User: The target is a DUF7673 domain-containing protein from Pseudomonadota: MQPQRRPLIRALAFDEVGAAIGRLVDVASSDTGQAARVADFLLAWWNGDDNGHFPILHLSNCDAIISEDMLIVMAWLAQEPAIYPDAWGYRDAMVDLVGRWRLR

The starting design is an 84-residue minibinder: GELRRLRRAFARLARRVRRLLPRLSPAERSRARSFLRNSERSIRGYARDAAEGTARRFIRNFAKKSIRAMVPYARVLIERALAQ

Predicted starting complex, target first:
């Protein structure tokens, strides 16, 4: 990639991304009708090889504010070395979501 | 094994980040500390699960992926500090 070409998406602070992840975890842990779709997003990021993938059209099936938080995470991943929710302290949350959504 | 090697590699980088923290702005220093603390807590969780032999297989498989991903970001922090 040539240095002159930059993404048009805005710069994101580490803590801003952490807040977005936290809101997504809250939704994925809730009883809402979109909780499973948000869990698919988080687990596809954390460990998609074992936990499955996130169909892109799920963005159309979540409330706009939830889809915005997914876009914040994706914008970070597009602009920075890829890391996992662990780096923001969410390892145990991901393990819990696997228990909730992928086991039995 | 590879998990032990990855843990040692990250520990070396974490020590370098900590030595260089005074070169970072206060806000970046705080974020770097948070990253290190969270990453180290996560690594301890994976190591505990592996040692106890009770971890679900996909959690063990992921430990190496997670630690591998921490390494490039730790290097970014080192480079930012050295650029000051």
């Amino acid at each position: 990639m040539q240095p002159q070409r930059r993404p048009l998406i805005r710069a994101l602070a580490f803590d801003e991304v952490g807040a977005a992840i936290g809101r997504l975890v809250d939704v994925a842990s809730s009883d809402t009708g979109q909780a499973a779709r948000v869990a698919d997003f988080l687990l596809a990021w954390w460990n998609g090889d074992d936990n499955g993938h996130f169909p892109i059209l799920h963005l159309s099936n979540c409330d706009a504010i939830i889809s915005e938080d997914m876009l914040i995470v994706m914008a970070w991943l597009a602009q920075e070395p890829a890391i996992y929710p662990d780096a923001w302290g969410y390892r145990d949350a991901m393990v819990d979501l696997v228990g909730r959504w992928r086991l039995r | 094994g590879e998990l032990r090697r990855l843990r040692r590699a990250f520990a070396r980088l974490a020590r370098r980040v900590r030595r260089l923290l005074p070169r970072l702005s206060p806000a970046e220093r705080s974020r770097a500390r948070s990253f290190l603390r969270n990453s180290e807590r996560s690594i301890r969780g994976y190591a505990r699960d592996a040692a106890e032999g009770t971890a679900r297989r996909f959690i063990r498989n992921f430990a190496k992926k997670s630690i591998r991903a921490m390494v490039p970001y730790a290097r970014v922090l080192i480079e930012r500090a050295l650029a000051q």

Where do they meet?

Model: The binder's second and third helices cover the target's stretch from E80 to R91, along with F14, W46 and N47. All structures and binding outcomes here come from computation, not from experiments.

User: What happens with S42D and F58Y in the binder?

Model: S42 hydrogen-bonds to target D86, and F58 rests against target D50, V98 and L103. The pair scores far below the start, with no reliable pose. Aspartate may repel D86, though neither edit is tested alone.

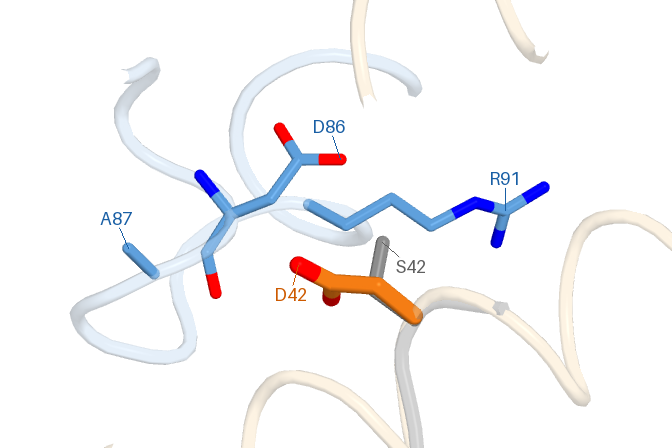
S42D overlaid on the earlier pose, with the old side chain gray, the new one orange, and target D86, A87 and R91 blue. Here and below, any dashes link polar atoms that lie close in one sampled model; only those that persist from model to model count as bonds in the text.

User: What about K65H with Y73L, both on helix 3?

Model: K65 forms a salt bridge with target D49, while Y73 lies against target F14, W76 and I83. The predicted effect is strongly negative, and the binder's placement becomes uncertain. Losing a charge pair and an aromatic surface together may be responsible.

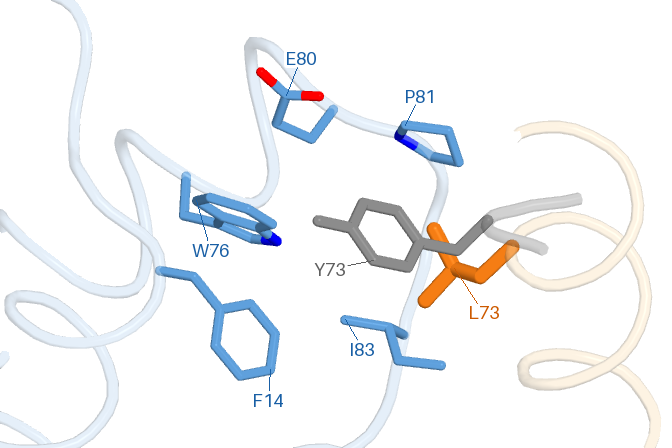
Y73L near target F14, W76 and I83.

User: And N38H with F58E?

Model: N38 hydrogen-bonds to the backbone of target A87 and touches W88 and G89; F58 borders target D50. This scores below the start. No dependable pose emerges, but histidine could crowd the target backbone, or glutamate could repel D50.

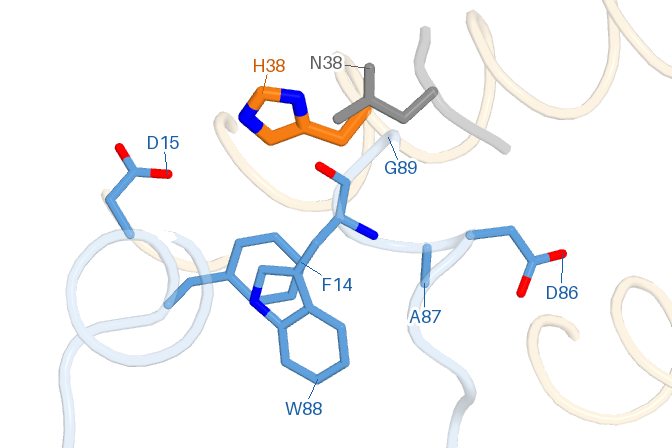
N38H beside target A87, W88 and G89.

User: How do N38A and A74L fare?

Model: N38 has that backbone bond, whereas A74 has no lasting target contact. The variant falls far below the start and lacks a trustworthy pose. Either the missing amide or leucine's bulk could matter.

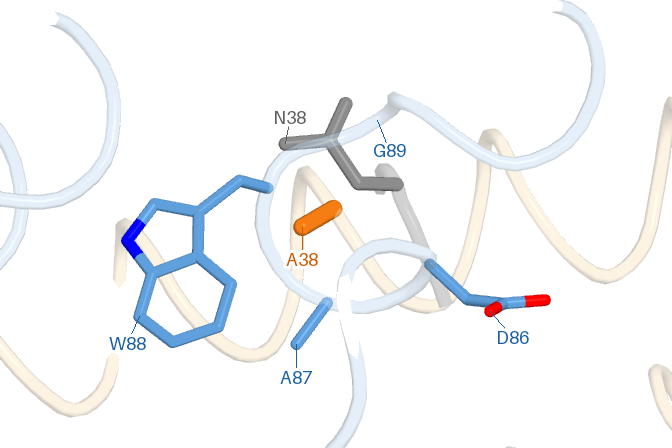
N38A facing target D86 through G89.

User: A63, on helix 3, makes no steady contact either. What does A63D do?

Model: Its predicted effect is strongly positive, and it is carried forward. D63 forms a salt bridge with target R91, which probably outweighs sitting near the negative target D86. On helix 2, R31 now pairs with target E80, and S34 reaches target F14 and D15.

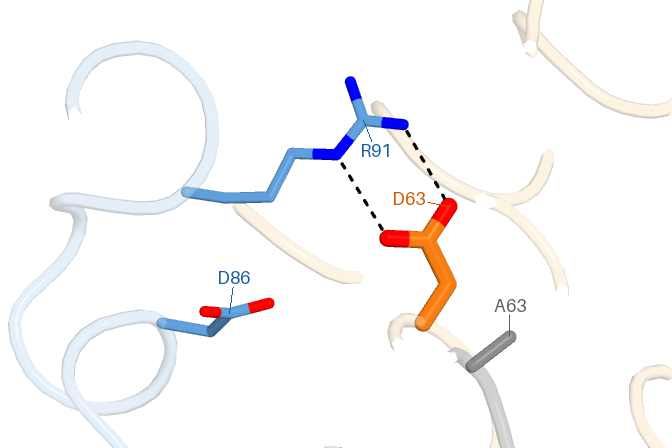
A63D with target D86 and R91.

User: In that design, K65 leans on target Y84. What of K65M?

Model: It scores far below the best design so far. Methionine keeps Y84 and adds target N47, while binder S66 loses its packing against target D86. The lost charge may matter in this design, but the contacts offer no clear explanation.

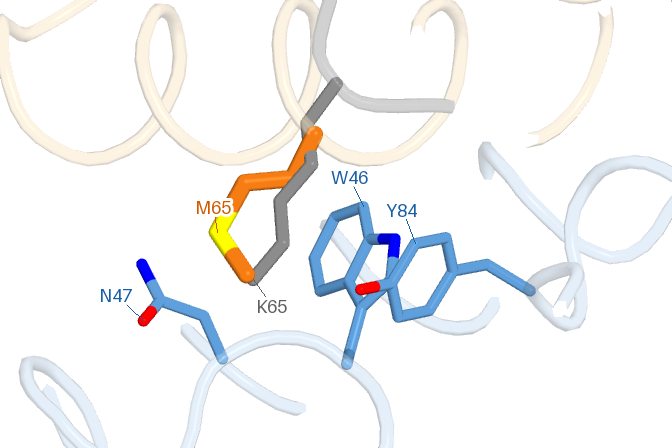
K65M near target N47 and Y84.

User: What follows from R41L and S66W?

Model: R41 grazes target W88 and G89, and S66 hydrogen-bonds to target D86. The predicted effect is negative. W66 keeps that bond, but L41 makes no stable contact, and binder S34 and S42 lose hydrogen bonds. The bulky ring may nudge helix 2 out of position.

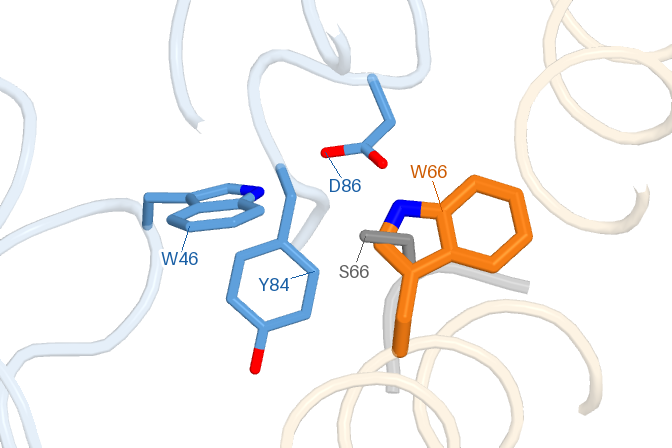
S66W among target W46, Y84 and D86.

User: And Y46H with D63S?

Model: Binder Y46 hydrogen-bonds to target D86 and lies against R91, the partner of binder D63. Together the edits score far below the best design so far. H46 bonds to both target residues, but S63 holds neither, so the lost salt bridge is the likelier cause.

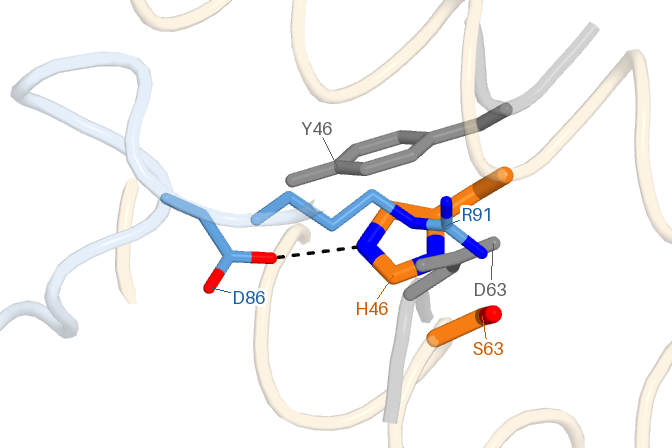
Y46H and D63S beside target D86 and R91.

User: S34 touches target F14 and D15, and K65 touches target Y84. What about S34R with K65Y?

Model: A large negative effect is predicted. R34 pairs with D15 and Y65 hydrogen-bonds to target D49, but the pose shifts, separating binder R31 from target E80 and binder F35 from F14. The new contacts seem to come at the expense of existing ones.

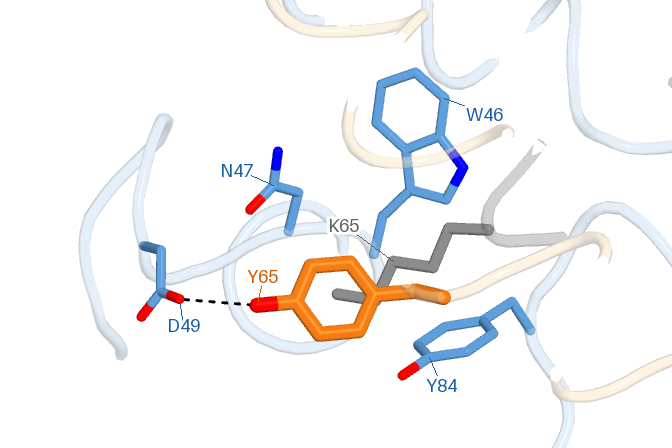
K65Y with target N47, D49 and Y84.

User: N38 now rests against target W88. How does N38S do?

Model: It scores below the best design so far. Serine touches target F14 and W88, but binder S66 loses its hydrogen bond to target D86, which may account for the drop.

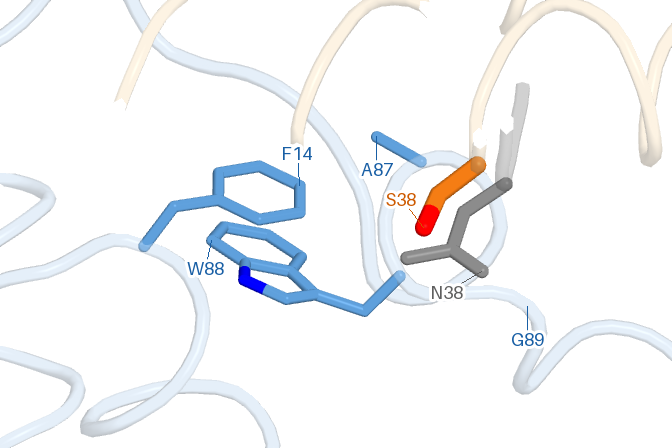
N38S near target F14 and W88.

User: What about R31K and R48A, on helix 2?

Model: R31 pairs with target E80, bonds to the L12 backbone and contacts F14 and W76. Binder R48 sits near the similarly charged target R91. The predicted effect is strongly negative, leaving no reliable pose. Lysine may fail to reproduce arginine's contacts, although R48A could contribute.

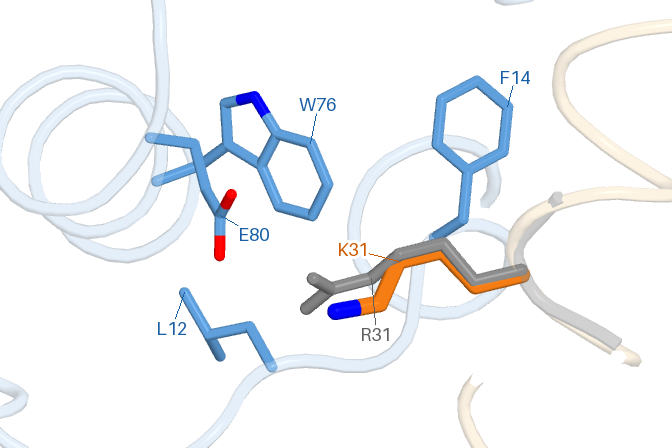
R31K among target L12, F14, W76 and E80.

User: And F35D with R48M?

Model: F35 nestles against target F14 and A87, and R48 still neighbors target R91. This lands far below the best design so far, and the binder cannot be placed with confidence. Burying a charge in a hydrophobic patch is a plausible cause, though it is not isolated.

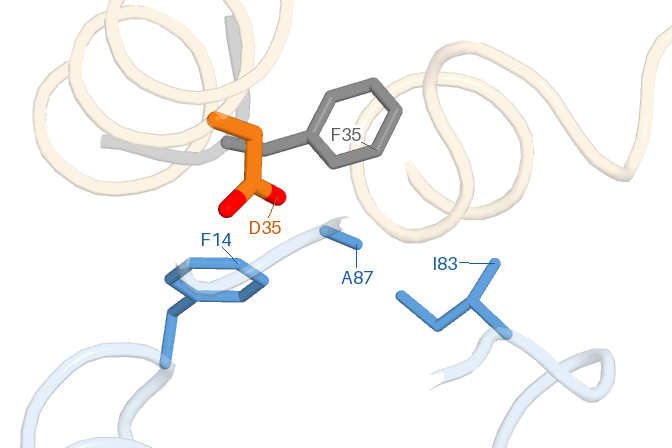
F35D overlaid on the earlier pose, with target F14, I83 and A87.

User: What does N38V do, where asparagine meets target W88?

Model: The predicted effect is large and negative, with no dependable pose. Valine branches close to its own backbone and may fit poorly where helix 2 approaches the target.

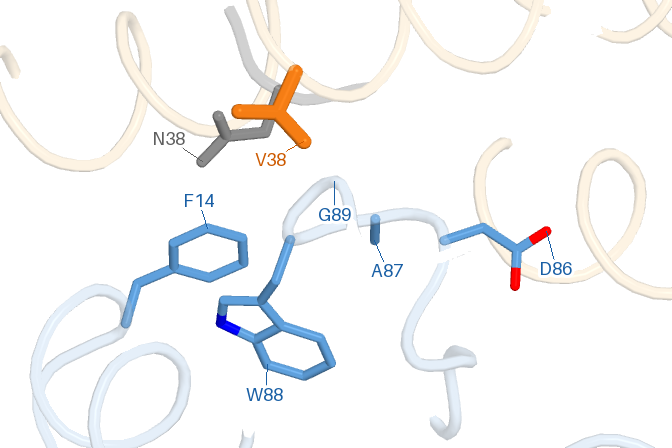
N38V beside target A87, W88 and G89.

User: How about N38G with F62Q?

Model: N38 contacts target W88, and F62 lies against target W46, N47 and D50. The pair scores far above the best design so far, and both edits are kept. G38 makes a backbone-to-backbone hydrogen bond with target G89, while Q62 bonds to N47 and the W46 backbone. Glycine probably allows a closer approach and glutamine satisfies polar groups, but their shares cannot be separated.

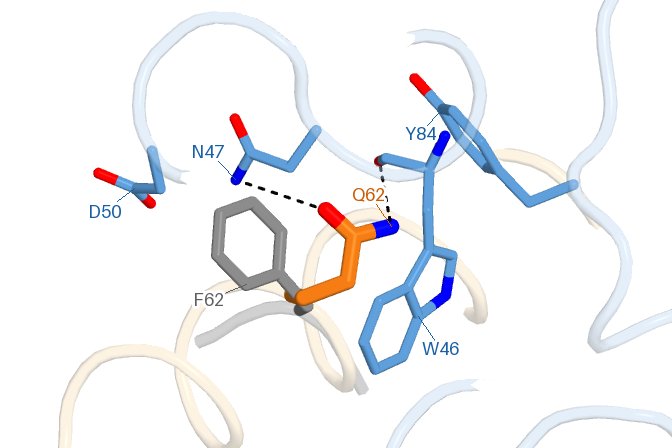
F62Q with target W46, N47 and D50.

User: What do R31D and P72H do on that design?

Model: R31 contacts target F14 and pairs with E80; P72 has no steady partner. The predicted effect is positive, so both are carried forward. D31 hydrogen-bonds to the F14 backbone, H72 brushes target P81, and binder Y73 and R80 take over E80. Removing proline may also steady helix 3, so either edit could be responsible.

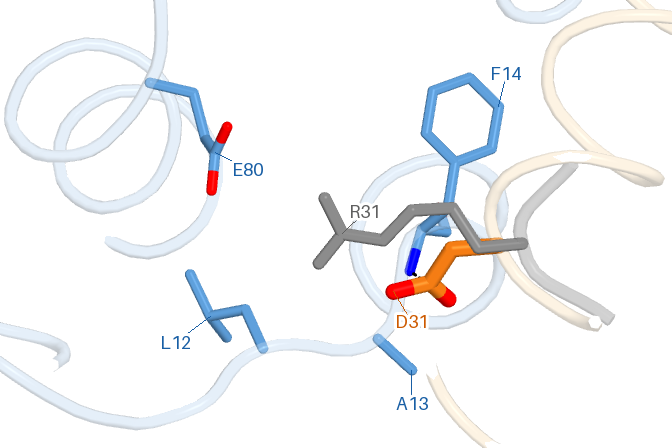
R31D near target A13, F14 and E80.

User: And F58D with Y73R?

Model: F58 touches target V98, while Y73 bonds to target E80 and rests on P81 and I83. The result is about level with the best design so far, which stays. R73 forms a salt bridge with E80, and D58 sits near the negative target D50. A gain and a penalty may cancel.

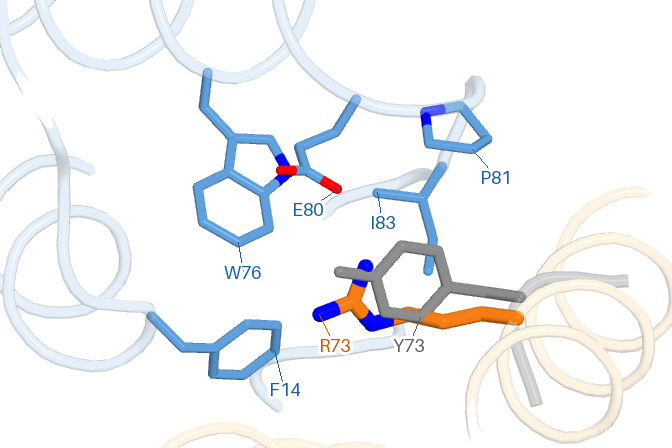
Y73R among target W76, E80 and I83.

User: Binder Y46 still bonds to target D86 and lies against R91. What about Y46A?

Model: The predicted effect is roughly neutral, and the edit is not kept. Alanine only skims R91. Tyrosine seems dispensable here, perhaps because binder S42, D63 and S66 already engage those target residues.

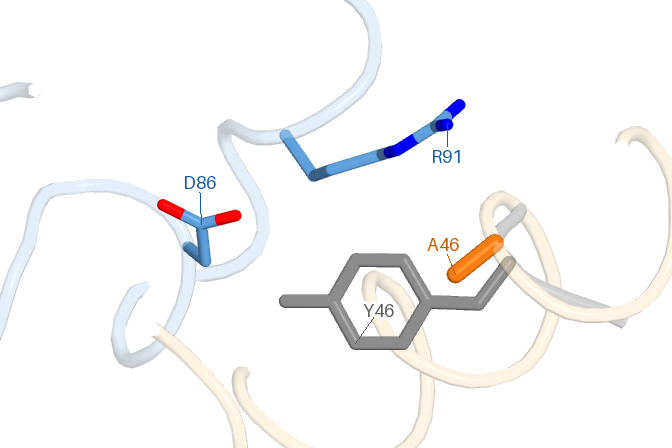
Y46A with target D86 and R91.

User: How do K65W and S66N compare?

Model: K65 rests on target Y84, and S66 bonds to target D86. The variant scores about the same, leaving the best design so far in place. W65 hydrogen-bonds to Y84 and N66 keeps the D86 bond, so they apparently fill the old roles.

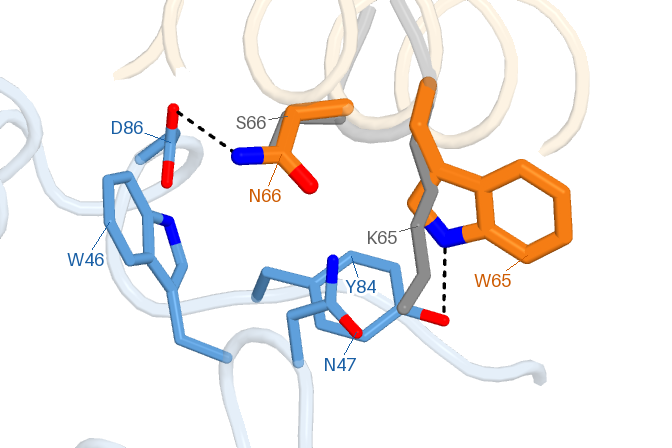
K65W and S66N near target Y84 and D86.

User: And K65Y alone, at that contact with target Y84?

Model: Little change is predicted, so lysine stays. Tyrosine lightly touches target N47 and Y84. The charge at binder position 65 appears unnecessary in this design.

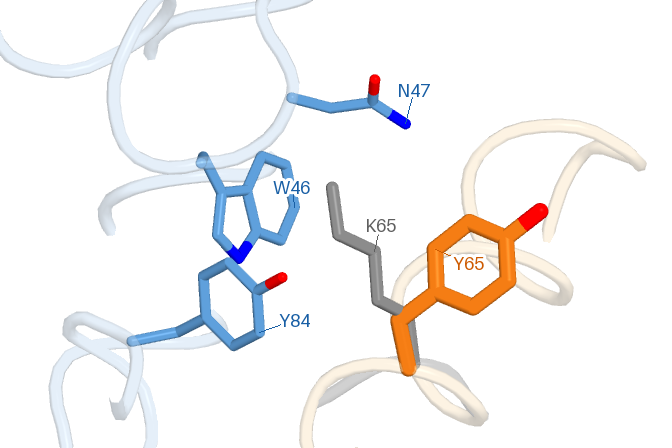
K65Y beside target W46, N47 and Y84.

User: Which design comes out best overall?

Model: The one carrying R31D, N38G, F62Q, A63D and P72H, which scores far above the start and has a confidently predicted interface: GELRRLRRAFARLARRVRRLLPRLSPAERSDARSFLRGSERSIRGYARDAAEGTARRFIRNQDKKSIRAMVHYARVLIERALAQ

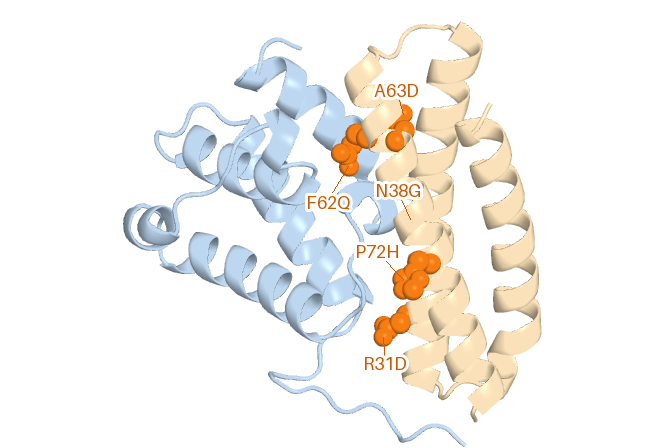
The final complex, with the target pale blue, the binder pale orange and side chains that differ from the start as orange spheres.

User: What does this target want from a binder?

Model: The predictions favor aspartate at binder position 63 facing target R91, the only gain traced to a single edit. They also favor glycine at 38 with glutamine at 62, and aspartate at 31 with histidine at 72, both pairs making hydrogen bonds to the target's backbone. The favored interface keeps hydrophobic F35 against target F14, hydrogen-bonding side chains at 42 and 66 by target D86, and a long side chain at 73 reaching target E80 and I83.

Binder position 46 tolerates alanine in the best design, and 65 tolerates aromatics there, although methionine at 65 fares badly in an earlier design. The predictions argue against serine or valine at 38 and, less certainly because the edits are paired, against aspartate at 35 or 42, tryptophan at 66 and leucine at 73.